# Shaping a minibinder against ribosome hibernation promoting factor

How can a small protein cover a surface that is both oily and polar? This site on bacterial ribosome hibernation promoting factor places aromatic and aliphatic side chains beside acidic groups and an open strand edge. A binder must displace water from the oily parts without leaving polar atoms short of partners.

Target sequence: MQINIKGHHVELTDSLQEYVNSKFQKLERFFEHITNVHVILKLEKVNHIAEATLHVSQGDIHAAADEENMYAAIDSLVDNWYVS

Starting minibinder, 72 residues: SPPSRRRMTGVRLGGRPLQVPIEDKEIRRAFNRRILKLQSKASPETILKAIEEFIKKHNLEISDEPFEVLEQ

Modelled complex:
Amino acid sequence: MQINIKGHHVELTDSLQEYVNSKFQKLERFFEHITNVHVILKLEKVNHIAEATLHVSQGDIHAAADEENMYAAIDSLVDNWYVS
Amino acid sequence: SPPSRRRMTGVRLGGRPLQVPIEDKEIRRAFNRRILKLQSKASPETILKAIEEFIKKHNLEISDEPFEVLEQ
């Protein structure tokens, strides 16, 4: 699984990139056919937005989340697909 | 005016974009998990049928407007 991260008005620190990578690598444990993940991290005023497009066998799926901080936004983003 | 927190789930099947705005977080999570699972192993026709059934069950709206996917 290849993970690509882009920031819009957000500095992509090593900690932030590691957090994103860790979260999506855990998602692969449940969905073995994810080939690519494209992540955008954006800041709009006070809204921290995390978006992702997952490339799988039959096409793409896109989702987003916004929260009061970027780590929370990433958590909410992956919650779209996490098994619980 | 649309809520700023409203995010659409975008699905692309055989090059055809489909956007499903789902405001309820738990309904959106159920949709996204189901579609991701189906997209790994099911045919596009099966996935479209599952989307239609989900939309009817939850009285959702859909849009066929294109969405941009980041490509590198």

Every structure here is modelled, and every verdict on binding comes from a computed assessment of the interface, not a measurement.

## The strand edge and nearby loops

What does Gly10Ala + Leu70Phe do? The binder's Gly10, in its first strand, pairs backbone to backbone with target His62, while Leu70, in its tail, touches target His38 and Ile40.

Prediction: The variant is far superior by the score and becomes the best design so far. Ala10 keeps the pairing, and Phe70 lies against target Thr53, Asp60 and His62. Alanine may steady the strand while the ring covers the sheet, but their contributions cannot be separated.

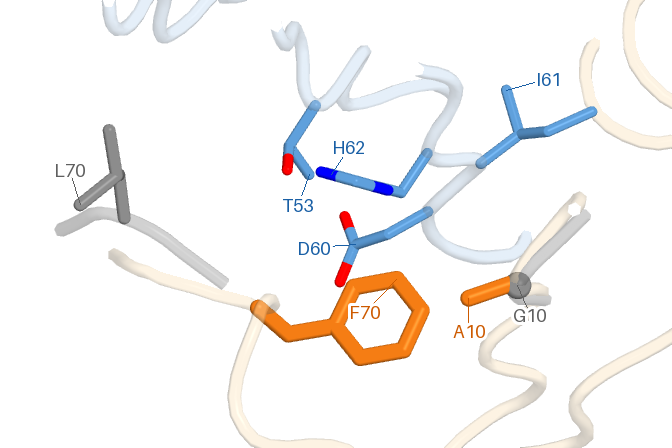
Gly10Ala + Leu70Phe, with the old binder overlaid on the new pose, old side chains gray, new ones orange, and target Thr53, Asp60, Ile61 and His62 blue. Throughout, dashed lines are the polar contacts of just the one model drawn; the description keeps to bonds found in a majority of the models.

What about Arg6Ala? This binder loop arginine rests on target Ala64 and forms a salt bridge with Asp66.

Prediction: Predicted affinity rises, and the substitution is kept. Ala6 sits against target Ala65, and the binder's first helix gains contacts with target Phe31 and Trp81. An exposed salt bridge may repay little of the cost of immobilizing a long side chain.

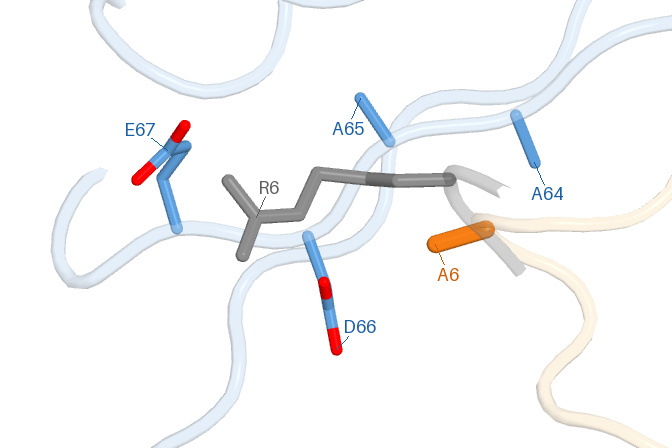
Arg6Ala beside target Ala64, Ala65 and Asp66.

## The first helix and the neighboring strand

How does Arg33Asn fare? In the binder's first helix, Arg33 now lies against target Phe31 and Trp81.

Prediction: This variant is predicted to bind far worse, so Arg33 stays. Asn33 hydrogen-bonds to the target backbone at Asn80 and Trp81 but gives up the aromatic packing. Arginine's reach probably matters, and asparagine is also a poorer helix former.

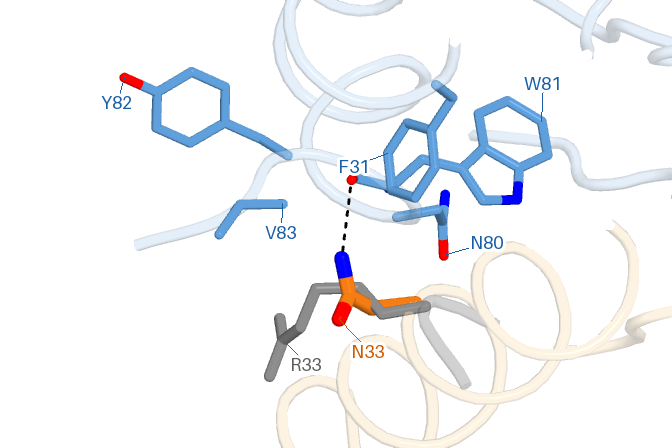
Arg33Asn near target Phe31, Asn80 and Trp81.

What follows from Ile35Glu? This binder helix isoleucine leans on target Ile61.

Prediction: Predicted affinity falls sharply, and isoleucine is retained. Glu35 still touches Ile61, but binder Arg12 loses its backbone bond to target Asp60. A carboxylate beside a hydrocarbon probably sheds water without compensation, disturbing the adjacent strand pairing.

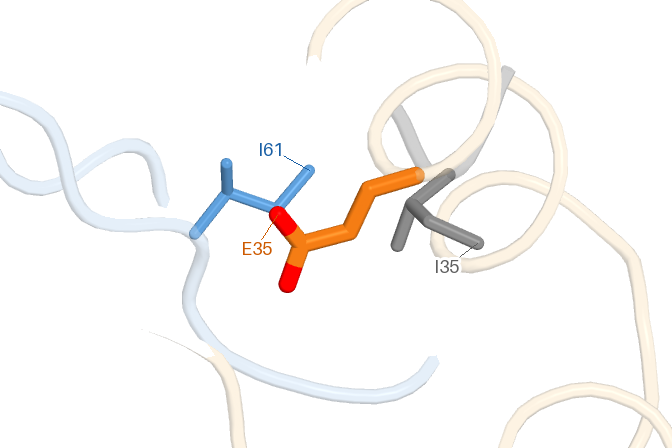
Ile35Glu beside target Ile61.

And Arg12Trp, on the binder's strand? Arg12 meets target Asp60 through backbone pairing, packing and a salt bridge.

Prediction: The result is far inferior by the score and is set aside. Trp12 preserves the pairing and touches target Asp60 and His62, but the salt bridge disappears, as does packing of binder Arg33 and Lys37 on target Phe31. A larger surface apparently cannot replace this charge pair.

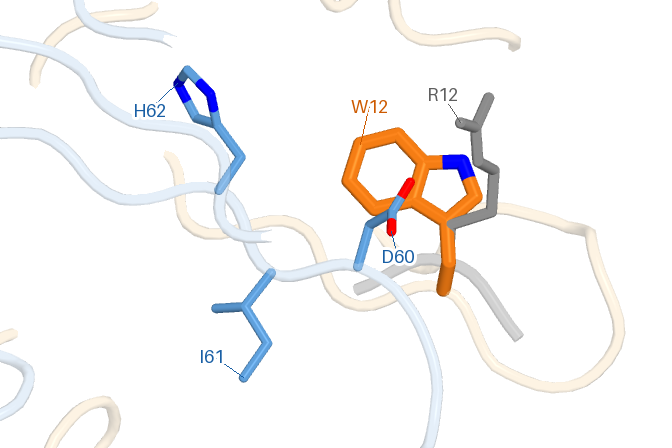
Arg12Trp near target Asp60, Ile61 and His62.

What happens with Gln39Leu? Near the end of the binder's helix, Gln39 touches target Val56 and hydrogen-bonds to the backbone of Gln58 and Asp60.

Prediction: The variant is predicted to bind better and is carried forward. Leu39 gives up the Asp60 bond, keeps the one to Gln58, and nestles among target Val56, Gln58, Gly59 and Ile61. Broader nonpolar packing seems to outweigh the lost hydrogen bond.

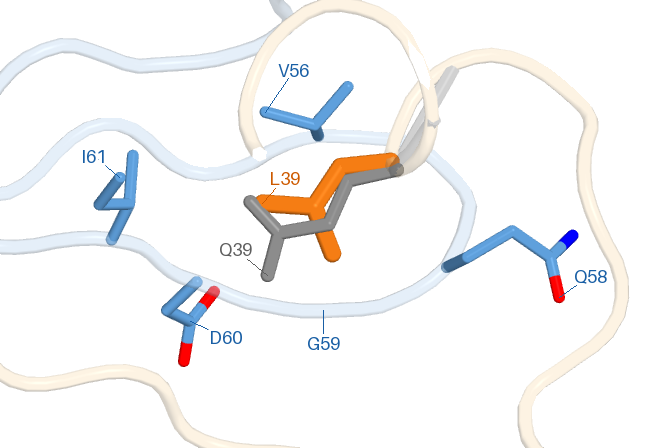
Gln39Leu among target Val56, Gln58, Gly59 and Ile61.

What of the reverse exchange a turn earlier, Leu36Gln? Binder Leu36 sits among target Phe31, Ile34, Leu54 and Trp81.

Prediction: There is a large fall in predicted affinity, so Leu36 remains. Gln36 hydrogen-bonds to the backbone of target Phe30 and still touches Phe31 and Trp81, but leaves Ile34 and Leu54. The amide presumably seeks a polar partner and leaves the oily pocket underfilled.

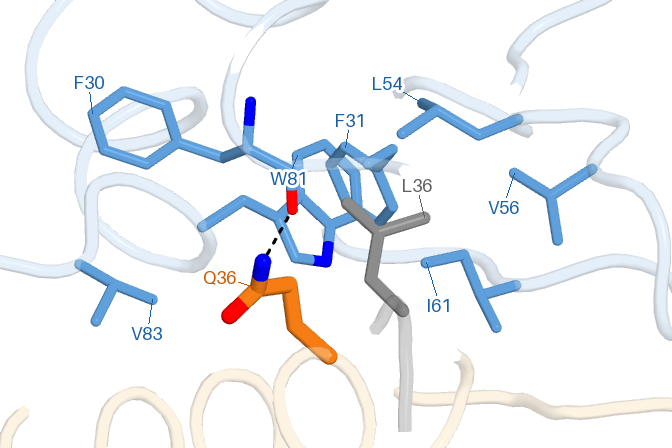
Leu36Gln with target Phe30, Phe31, Leu54 and Trp81.

## The polar rim and the tail

Where does Arg29Leu + Asn32Trp lead? On the binder's helix, Arg29 hydrogen-bonds to target Asp79, Tyr82 and Ser84, while Asn32 bonds to and rests against Asn80 and Trp81.

Prediction: The pair is inferior by the score, and neither is kept. Leu29 only grazes target Asp79 and Asn80. Trp32 reaches target Ile61 and His62 but lacks asparagine's hydrogen bonds. Losing this polar network is a plausible cause, though either substitution could dominate.

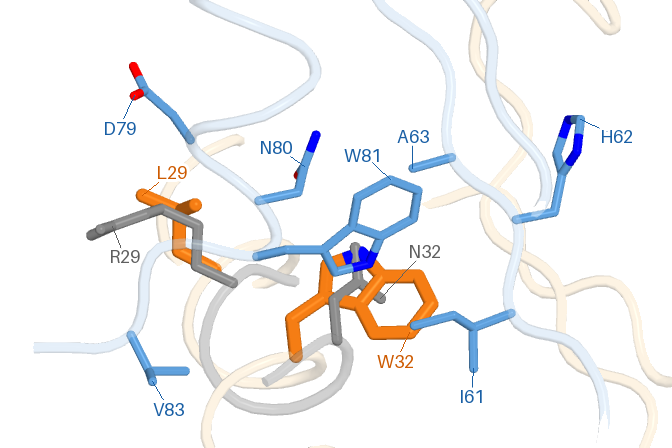
Arg29Leu + Asn32Trp near target Ile61, His62, Asp79, Asn80 and Trp81.

What is the effect of Lys41Thr? In the loop after the binder's helix, Lys41 forms a salt bridge with target Glu32 and touches His33.

Prediction: Predicted affinity is essentially unchanged, and the best design so far keeps lysine. Thr41 has no lasting target contact, while binder Pro44 meets target Gln58. The salt bridge may be worth little, or the new contact may offset its loss.

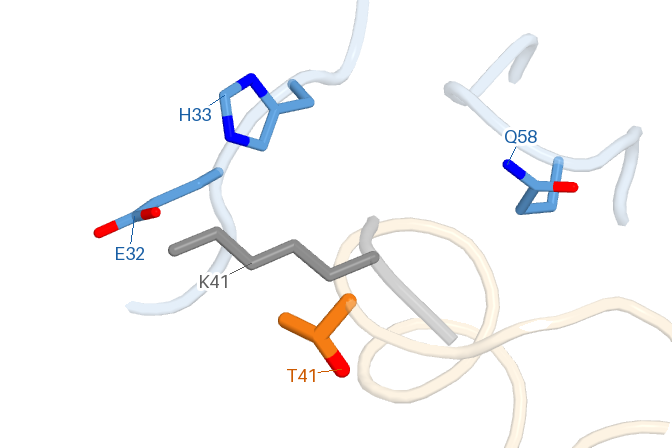
Lys41Thr near target Glu32, His33 and Gln58.

How does Ala10Tyr + Asn32Met compare? Binder Ala10 pairs with target His62, and Asn32 hydrogen-bonds to target Asn80 and Trp81.

Prediction: This variant is predicted to bind worse and is dropped. Tyr10 adds packing on His62, and Met32 reaches target Ile61 and Ala63, yet the Asn80 bond is lost. Both replacements of Asn32 lose that bond, which suggests it is useful, although neither is tested alone.

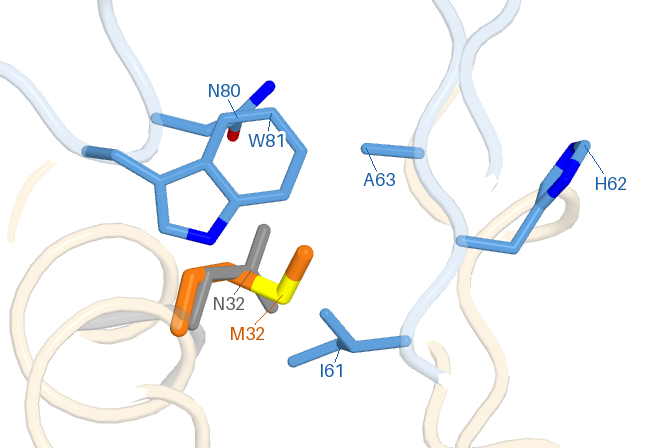
Asn32Met near target Ile61, Ala63, Asn80 and Trp81.

What should we expect of Met8Val + Val69Ala? Met8, on the binder's strand, only brushes target His62 and Ala63, and Val69, in the tail, rests on His62.

Prediction: Predicted affinity rises, and both substitutions join the best design so far. Val8 and Ala69 touch the target much as their predecessors do, so the contacts do not explain the gain. Valine's preference for strands is one possibility.

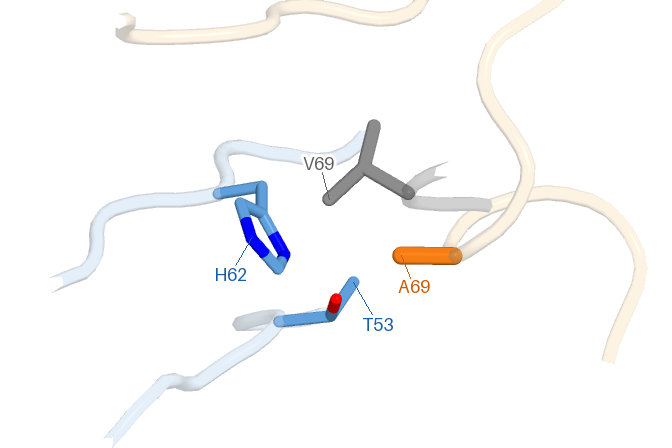
Val69Ala beside target Thr53 and His62.

## Around the target's hairpin and aromatic pocket

What does Leu13Pro bring? Leu13, in the binder's first strand, makes only glancing contact with target Gln58.

Prediction: The variant is far inferior by the score and is discarded. It cannot be placed reliably on the target, so its contacts are unknown. Proline lacks an amide hydrogen and restricts the backbone, which may distort the strand next to binder Arg12.

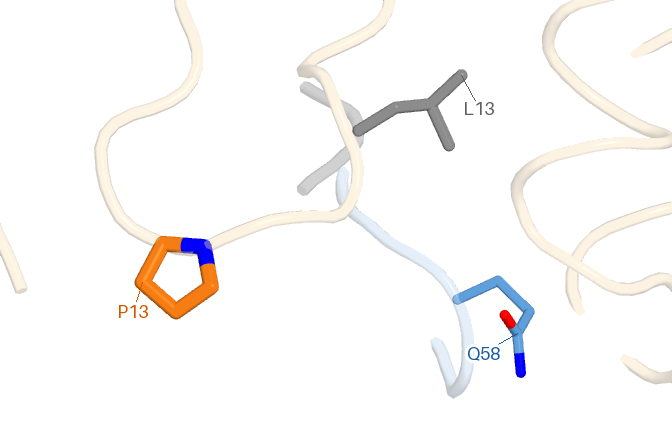
Leu13Pro overlaid on the earlier design's pose, near target Gln58.

How about Ile35Phe + Lys37Arg? On the binder's helix, Ile35 touches target Ile61, while Lys37 lies against target Phe31 and bonds to the backbone of Phe30.

Prediction: Predicted affinity falls, and both original residues stay. Phe35 merely skims Ile61, and Arg37 scarcely meets Phe31. Each substitution preserves chemical class, so shape is the likelier problem, at either position or both.

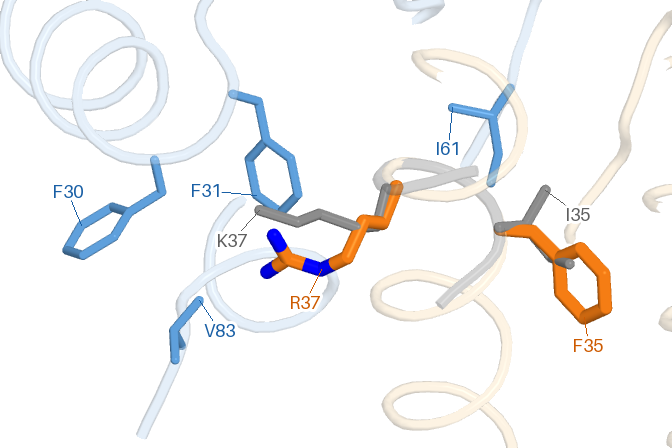
Ile35Phe + Lys37Arg near target Phe30, Phe31 and Ile61.

What comes of Arg33Glu + Leu39Glu? Binder Arg33 rests on target Trp81, and Leu39 covers the target's hairpin between Val56 and Ile61.

Prediction: The variant is predicted to bind far worse and is not kept. Glu33 trades its packing for a backbone bond to target Asn80. Glu39 hydrogen-bonds to target His33, Ser57 and Gln58 but leaves Ile61. These bonds probably cannot repay the lost packing and the cost of bringing carboxylates to an already acidic site.

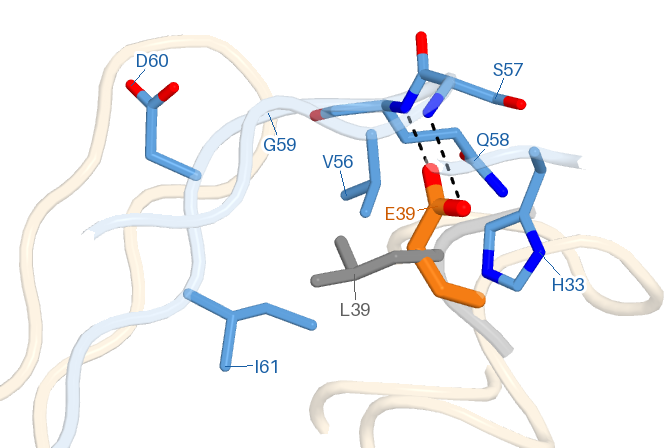
Leu39Glu among target His33, Val56, Ser57, Gln58 and Ile61.

How does the site respond to Leu36Phe + Ser40His? Binder Leu36 occupies the pocket by target Phe31 and Trp81, and Ser40, a turn later, touches target Glu32 and His33.

Prediction: Predicted affinity falls steeply, leaving the best design so far unchanged. Phe36 additionally reaches target Leu27, Val56 and Ile61, and His40 shifts to Phe31, Val56 and Ser57. Meanwhile, binder Arg29 loses its bonds to the target backbone. The added bulk may displace the helix, so touching more residues need not mean a better fit.

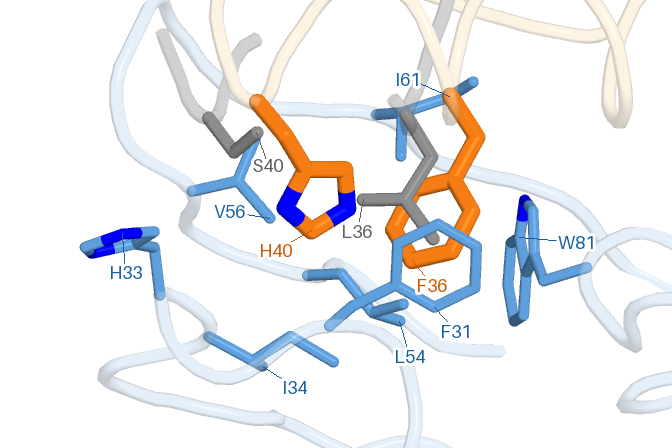
Leu36Phe + Ser40His among target Phe31, Ile34, Leu54, Val56 and Trp81.

What does Arg12Leu + Leu39Thr do? Binder Arg12 pairs its charge with target Asp60, and Leu39 lies against target Val56, Gln58, Gly59 and Ile61.

Prediction: The combination is inferior by the score and is left behind. Leu12 retains only the backbone bond to Asp60. Thr39 gains a hydrogen bond to target His33 but no longer packs against Gln58 or Gly59. The missing salt bridge, the reduced coverage or both may be responsible.

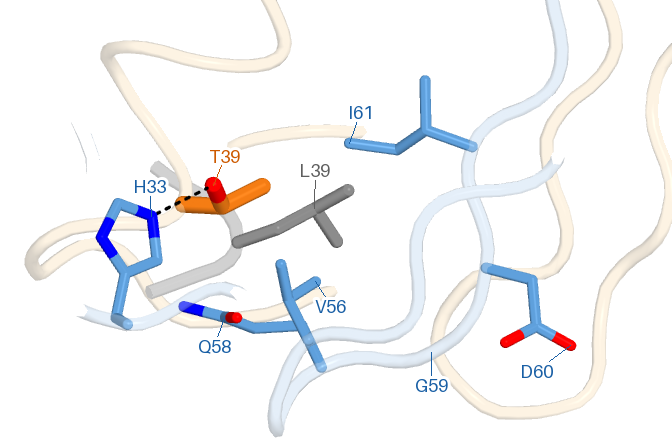
Leu39Thr near target His33, Val56, Gln58 and Ile61.

## The interface as a whole

The best design overall carries Arg6Ala + Met8Val + Gly10Ala + Gln39Leu + Val69Ala + Leu70Phe. It is predicted to bind far better than the starting design, with a confidently modelled interface.

Final sequence: SPPSRARVTAVRLGGRPLQVPIEDKEIRRAFNRRILKLLSKASPETILKAIEEFIKKHNLEISDEPFEAFEQ

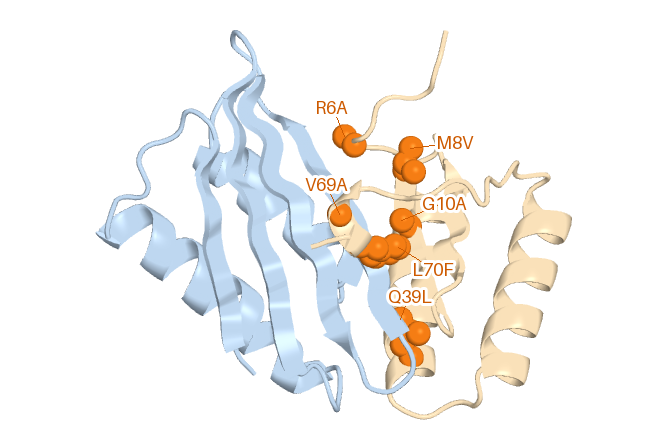
The final complex, with the target pale blue, the binder pale orange, and side chains that differ from the start as orange spheres.

So what does this target want? The predictions favor a binder strand that pairs with target His62 and Asp60 through positions 10 and 12, with arginine at 12 to match the acid. Alongside it, they favor a helix bearing medium-sized aliphatic side chains: Ile35 on target Ile61, Leu36 in the aromatic pocket and Leu39 over the hairpin.

At the rim, the favored binder keeps the hydrogen bonds of Arg29 and Asn32 and lays the long Arg33 against target Trp81. Alanine suits binder position 6. Val8, Ala10, Ala69 and Phe70 are also favored, though only on the evidence of paired substitutions.

The predictions argue against proline in the binder's pairing strand, against polar or acidic side chains at positions 35, 36 and 39, and, less directly, against aromatic bulk at 35 and 36. Salt bridges need judging individually: those from binder positions 6 and 41 appear dispensable, whereas the one from Arg12 appears worth keeping.